The starting design was a nanobody that sat against a strand and neighbouring loops of its target, a bacterial PilZ domain-containing protein.

Target sequence: MSSDSRFTNNGEINHRTKPRIYEPFPAKVRGVDTNGEAFRIETVIDNLSTGGVYLRLAQPVEQGAKLFIMIRLSTAKSDEMPAPRVAARGVVLRAEPQPDGVYGLAIAFTRHRFLES

Starting nanobody: QVQLVESGGGLVQPGGSLRLSCAASGIIFTIRSAGWYRQAPGKQRELVARSMSDGRLYYADSVKGRFTISRDNDKSTVYLQMNSLKPEDTAVYYCNINYRSAVDGIIYGSWGQGTQVTVSS

A model of the two together, with the target as the first chain:
């Protein structure tokens, strides 16, 4: 929940939260892990907004780590069809270790571009 | 680029066994970690078992004691031995491998195409 603004009459909520898309879009993620090793990993996202993305990686990264992320805005299996993409540079806000050995990452975009296919 | 081919799926009765294989080929590489995931129709892909880079093994609670992940680095192959199979194990099973490329030293992650496992009487 975003930071509250006070209501004079309780009945309206803050409209400043950005909408999220809950689609498992394919993503390619590049970065450096906690051991200083460069990686390029394919995953799918959990959700996306204009301000950031949540996704899971089997690579340990620190809070504050800088990542490059390419998201294909299509869930279709055919890679032959063009699809729009988001190319983004982001910073890890949270890295949540999971019991299964992967890490859930909340990532804020520091810049991004929409790329037509 | 590394190519992954899963095999060993099929139709089996409840209580039966299957052994899945995921053969990795291509450039010279070292497997860092590898895992098996599954996806049933209408459900999200879930992690089943993973062999981690530090030697730890993870198994989902639903498969503990029944499934065993292993690998043969000489053959660049990852296995999932599945025993005491149940109808709930019916899914497409996918291999995922994180590897270090000898060409550039970068760690990559790749997915296989999937192999169907069907458990039904």
């Amino acid at each position: 929940m975003s930071s509250d603004s006070r209501f004079t009459n309780n009945g309206e909520i803050n409209h400043r939260t950005k909408p999220r898309i809950y689609e498992p879009f394919p993503a390619k993620v590049r970065g450096v892990d906690t051991n200083g090793e460069a990686f390029r990993i394919e995953t799918v996202i959990d959700n996306l907004s204009t301000g950031g993305v949540y996704l899971r990686l089997a690579q340990p990264v620190e809070q504050g780590a800088k990542l490059f992320i390419m998201i294909r805005l299509s869930t279709a299996k055919s890679d032959e069809m063009p699809a729009p993409r988001v190319a983004a540079r982001g910073v890890v806000l949270r890295a949540e270790p999971q019991p299964d050995g992967v890490y859930g990452l909340a990532i804020a975009f520091t810049r991004h571009r929409f790329l037509e296919s | 680029q590394v190519q992954l081919v899963e095999s060993g799926g099929g139709l089996v009765q409840p209580g039966g066994s299957l052994r899945l294989s995921c053969a990795a080929s291509g450039i010279i590489f070292t497997i860092r970690s590898a895992g098996w995931y599954r996806q049933a129709p209408g459900k999200q892909r879930e992690l089943v078992a993973r062999s981690m880079s530090d030697g730890r093994l993870y198994y989902a609670d639903s498969v503990k004691g029944r499934f065993t992940i292993s690998r043969d680095n000489d053959k660049s192959t990852v296995y999932l031995q599945m025993n005491s199979l149940k109808p709930e194990d019916t899914a497409v099973y996918y291999c995922n491998i994180n590897y270090r490329s000898a060409v550039d030293g970068i760690i990559y992650g790749s997915w296989g195409q999937g192999t169907q496992v069907t458990v039904s009487s």

Numbering runs sequentially along each chain and follows no antibody scheme. All structures were computed, and every outcome is a prediction drawn from them, not a measurement.

The nanobody's CDR3 lay along the target strand from Glu37 to Ile41, where binder Ile107 and Gly109 formed backbone hydrogen bonds. Binder Arg32 and Arg100 made salt bridges with target Glu37, while CDR2 rested on the target loop around Asp100. Each mutant was compared with the reference, the best design up to that point.

The first mutant changed arginine 32 to lysine, altering CDR1's salt-bridge partner for target Glu37. Predicted affinity rose, and this became the reference. Lysine kept the bridge, binder Tyr58 gained contact with target Gly101, and binder Gly109 lost its backbone hydrogen bond to target Arg40. These shifts did not clearly explain the gain.

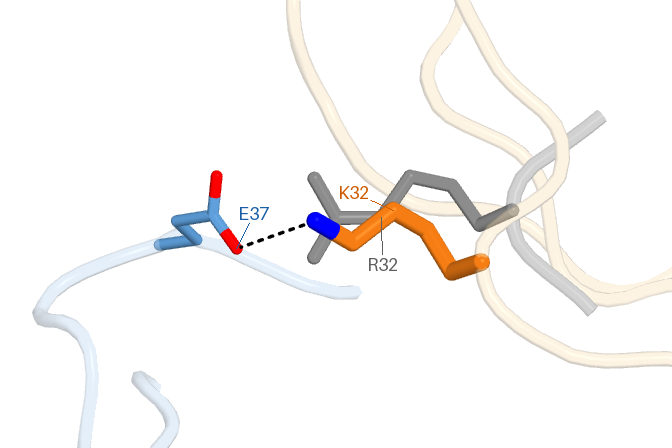
Arginine 32 to lysine beside target Glu37, with the old side chain gray, the new one orange and target residues blue. Each close-up shows one of several predicted models, with close polar atoms joined by dashes; a bond that most other predictions lack is treated as absent in the text.

In CDR3, the replacement of arginine 100 by serine also concerned a salt bridge to target Glu37. Predicted binding was greatly reduced, and no reliable complex emerged. Serine, short and neutral, presumably could not pair with the carboxylate.

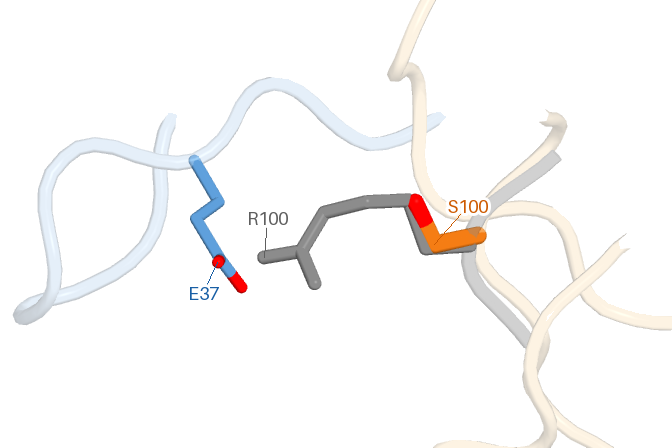
Arginine 100 to serine, with target Glu37.

Changing arginine 100 to tyrosine put an aromatic ring in place of the same bridge. This mutant scored far below the reference, with its placement uncertain. Since neither a small nor a large neutral residue served, the positive charge probably mattered.

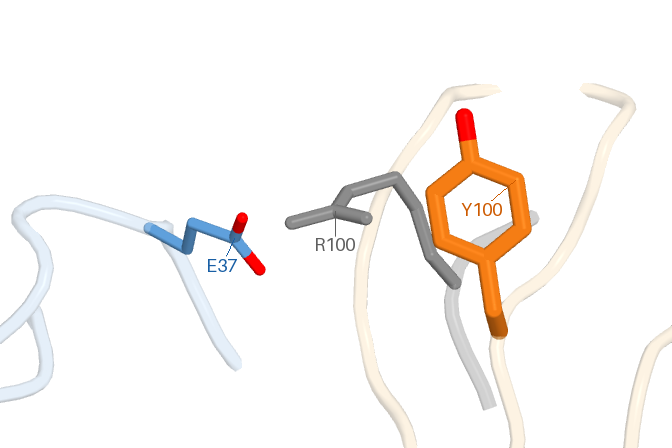
Arginine 100 to tyrosine, with target Glu37.

Arginine 50 to glutamate reversed a CDR2 charge that only brushed target Ala58 and Val102. Predicted affinity fell. Glutamate grazed target Asp100, Gly101 and Val102. Binder Gly109 regained its bond to target Arg40 and binder Trp111 engaged target Glu42, but binder Tyr58 left target Gly101 and binder Asn98 lost its hydrogen bond to target Gln59. Repulsion from Asp100 may have shifted the nanobody.

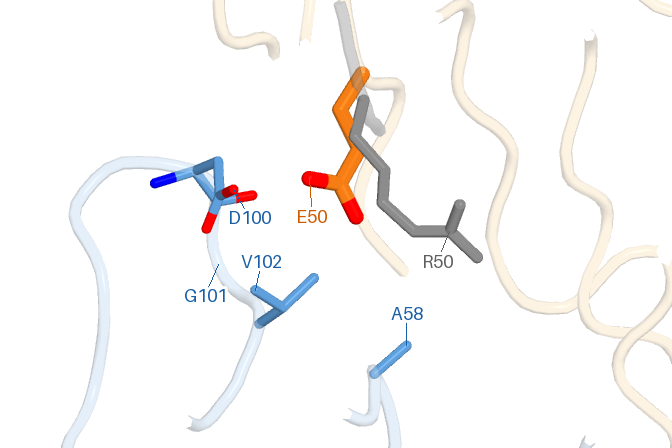
Arginine 50 to glutamate, with target Ala58, Asp100, Gly101 and Val102.

Glycine 109 to tyrosine added a side chain where CDR3 lightly touched target Arg40 and Ile41. It was predicted to weaken binding severely, and the model gave no dependable pose. There may have been too little room so near the target strand.

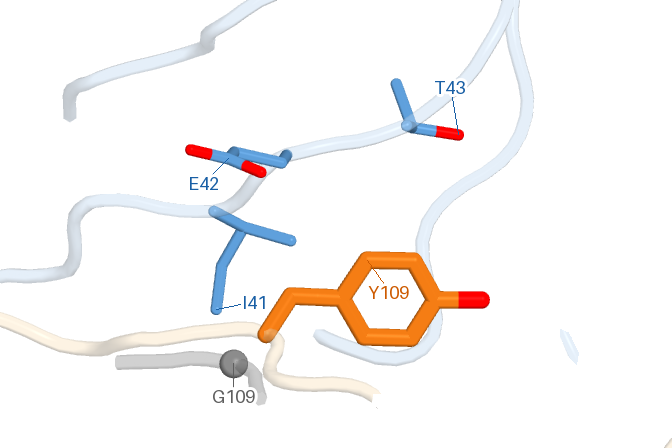
Glycine 109 to tyrosine, overlaid on the reference pose, with target Ile41, Glu42 and Thr43.

Next door, tyrosine 108 to leucine replaced a ring that leaned on target Arg40. Predicted affinity was much lower, and the complex could not be placed with confidence. An aromatic face can stack against arginine, an interaction that leucine probably could not reproduce.

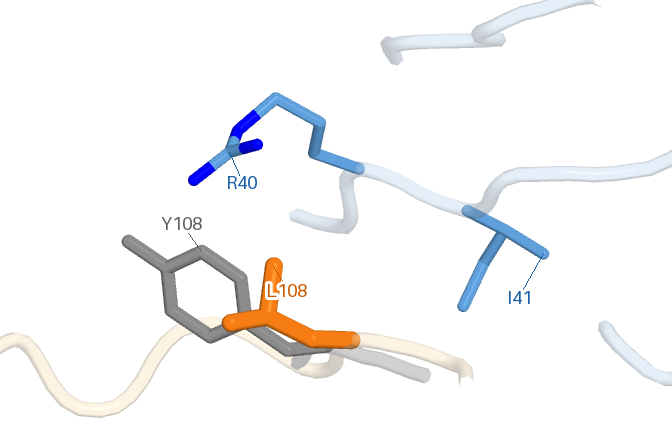
Tyrosine 108 to leucine, with target Arg40 and Ile41.

Tyrosine 58 to arginine introduced a positive charge where CDR2 rested against target Asp100 and Gly101. Predicted binding dropped sharply, leaving no trustworthy pose. Despite the nearby acid, this loop seemed better served by a flat ring than by a flexible cation.

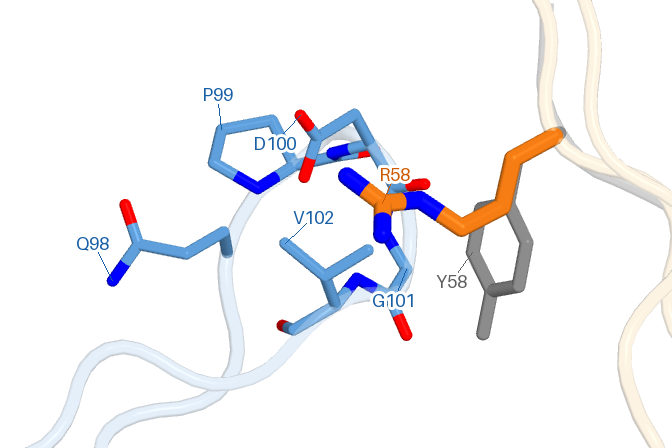
Tyrosine 58 to arginine, overlaid on the reference pose, with target Gln98 through Val102.

Isoleucine 106 to lysine altered a CDR3 side chain lying across target Ala38, Phe39 and Arg40. The mutant scored far below the reference and had no well-defined binding mode. Lysine likely gave up hydrophobic contact while bringing a like charge close to Arg40.

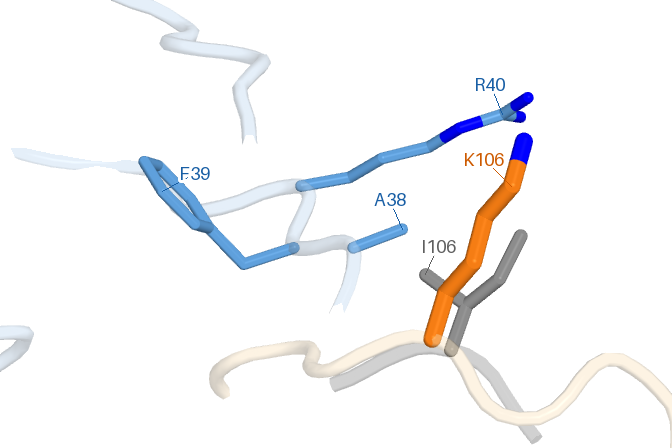
Isoleucine 106 to lysine, overlaid on the reference pose, with target Ala38, Phe39 and Arg40.

Lysine 32 to histidine returned to the CDR1 salt bridge with target Glu37. Predicted affinity fell steeply, and the docking became uncertain. Histidine is shorter and mostly uncharged at neutral pH, so it probably could not sustain the bridge.

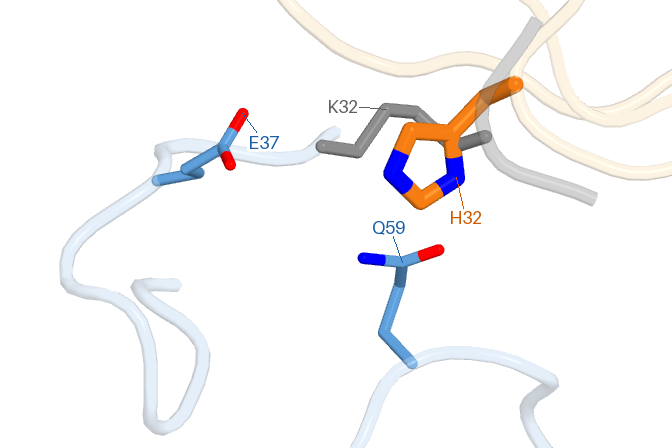
Lysine 32 to histidine, with target Glu37 and Gln59.

Glycine 109 to phenylalanine placed a nonpolar ring at the glancing contact with target Arg40 and Ile41. Predicted binding was strongly reduced, again without a reliable pose. The resemblance to tyrosine suggested that bulk, and not the hydroxyl, was the difficulty.

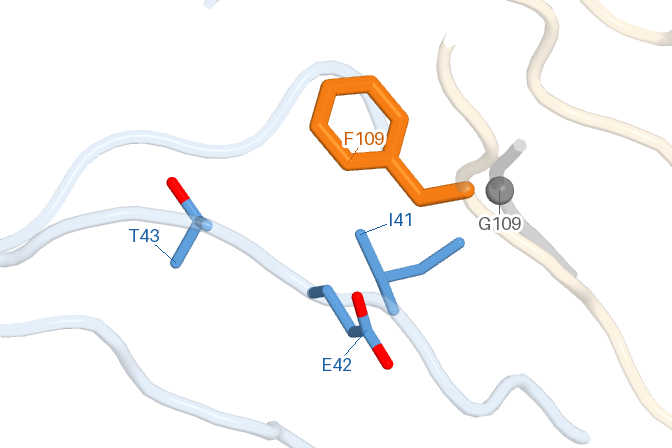
Glycine 109 to phenylalanine, overlaid on the reference pose, with target Ile41, Glu42 and Thr43.

Methionine 52 to glutamine changed a CDR2 residue that, in the reference, only skimmed target Ala58 and Gly101. Predicted binding was improved, and the replacement was carried forward with Lys32. Glutamine lay against Gly101 and hydrogen-bonded to its backbone, while binder Arg50 settled against target Val102. An amide of similar length to methionine apparently suited the loop's exposed backbone.

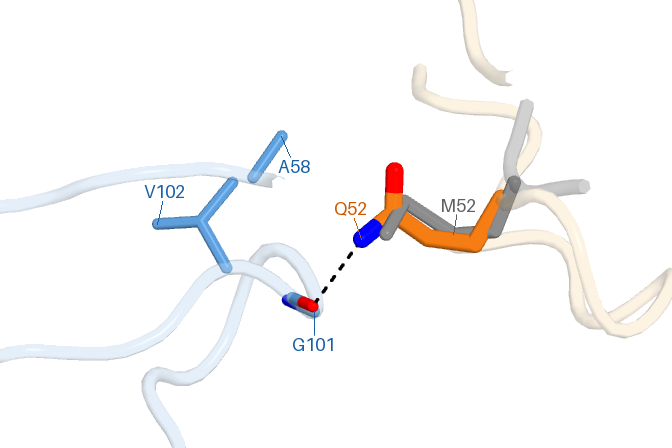
Methionine 52 to glutamine, with target Ala58, Gly101 and Val102.

Glycine 109 to leucine brought an aliphatic side chain to the position bordering target Arg40 and Ile41. Predicted affinity was far lower, even though leucine made contact with Ile41 in the model. Together with the aromatic mutants, this suggested that the position needed glycine's small size or its backbone freedom.

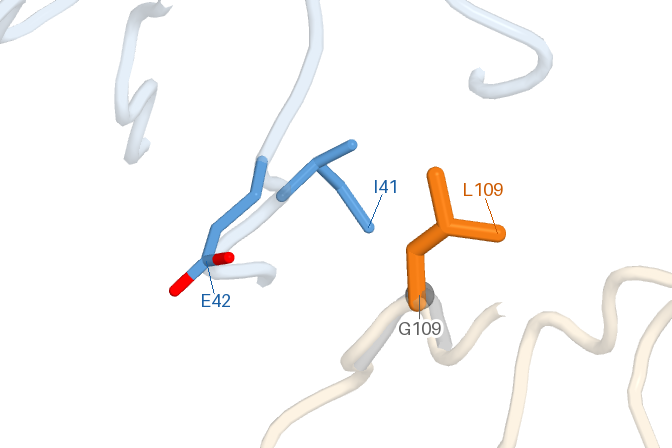
Glycine 109 to leucine, with target Ile41 and Glu42.

Serine 33 to valine enlarged a CDR1 residue that scarcely reached target Ala58. It was predicted to strengthen binding and joined Lys32 and Gln52 in the reference. Valine nestled against Ala58, probably filling a small nonpolar gap. Binder Arg50 moved from target Val102 to Gly101 and hydrogen-bonded to the backbone of target Asp100, while binder Gln52 lost its packing against Gly101 but still bonded to that backbone.

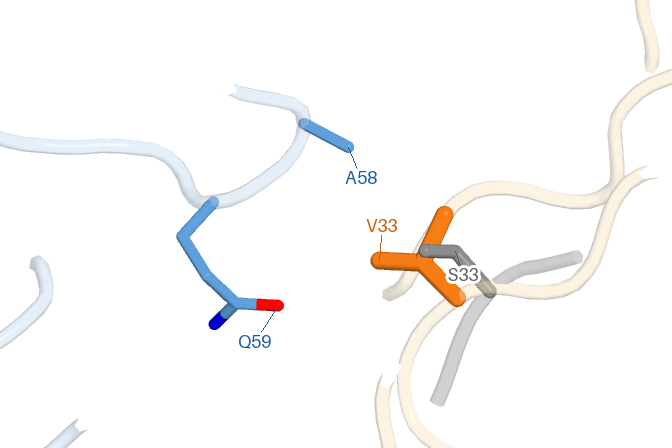
Serine 33 to valine, with target Ala58 and Gln59.

Isoleucine 107 to aspartate changed a CDR3 residue whose side chain met target Glu37, Phe39 and Gln59, and whose backbone paired with target Ala38 and Arg40. Predicted affinity fell a long way, and no credible pose remained. Aspartate likely removed hydrophobic cover from Phe39 and set an acid beside Glu37.

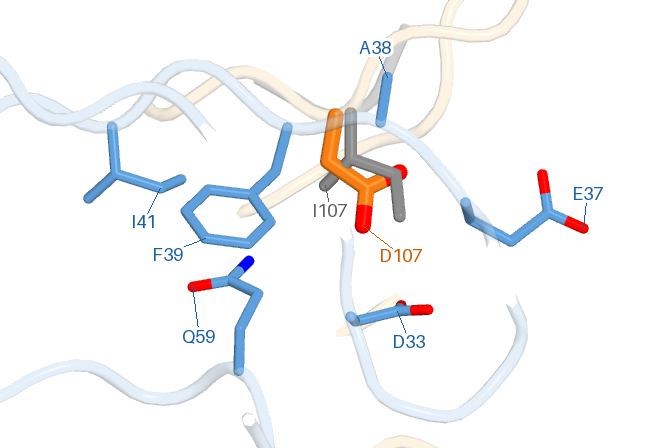
Isoleucine 107 to aspartate, with target Asp33, Glu37, Ala38, Phe39, Ile41 and Gln59.

Glutamine 52 to tyrosine replaced an amide that by then hydrogen-bonded to the backbones of target Ala58 and Gly101. The mutant scored far below the reference. Tyrosine bonded instead to the backbone of target Asp100 and lay against Asp100 and Gly101, while binder Arg50 and Tyr58 both lost contact with Gly101. The ring appeared to gain its contacts by displacing its neighbours.

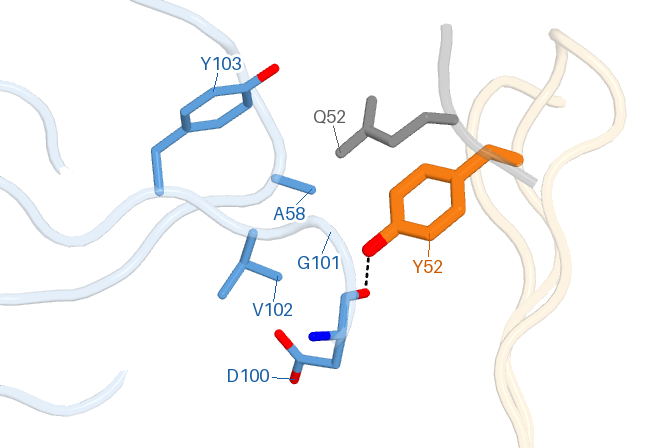
Glutamine 52 to tyrosine, with target Ala58 and Asp100 through Tyr103.

Lysine 32 to threonine put a short polar residue in place of the salt bridge to target Glu37. Predicted binding was much reduced, with no confident placement. As with histidine, the likely cause was the loss of a long, charged side chain.

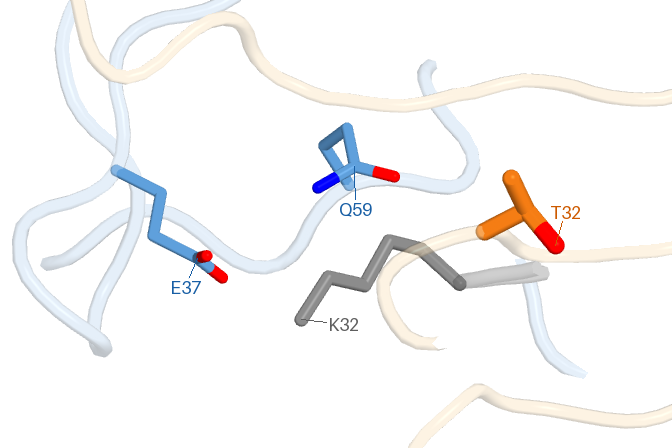
Lysine 32 to threonine, overlaid on the reference pose, with target Glu37 and Gln59.

The best design overall combined arginine 32 to lysine, serine 33 to valine and methionine 52 to glutamine. Its predicted affinity was far higher than that of the start, and its interface was modelled with confidence.

Final nanobody: QVQLVESGGGLVQPGGSLRLSCAASGIIFTIKVAGWYRQAPGKQRELVARSQSDGRLYYADSVKGRFTISRDNDKSTVYLQMNSLKPEDTAVYYCNINYRSAVDGIIYGSWGQGTQVTVSS

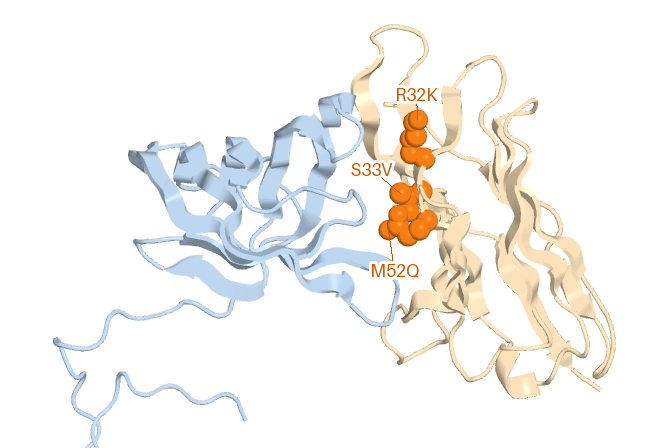
The final complex, with the target pale blue, the binder pale orange and the side chains that differ from the start as orange spheres.

For this target, the predictions favored long, positive side chains facing Glu37 from binder positions 32 and 100, with lysine ahead of arginine at 32. Along the target strand from Ala38 to Ile41, they favored backbone pairing by CDR3, with hydrophobic isoleucines at binder 106 and 107, an aromatic ring at 108 and glycine at 109. Target Ala58 was best met by a small nonpolar residue at binder 33. The loop at target Asp100 and Gly101 was best served by binder Arg50, which formed a salt bridge with Asp100 in the final model, an amide at 52 to bond with backbone, and tyrosine at 58. The predictions argued against neutral residues at binder 32 and 100, charges at 58, 106 and 107, an acid at 50, loss of the ring at 108, and added bulk at 52 or 109, even where that bulk made new contacts.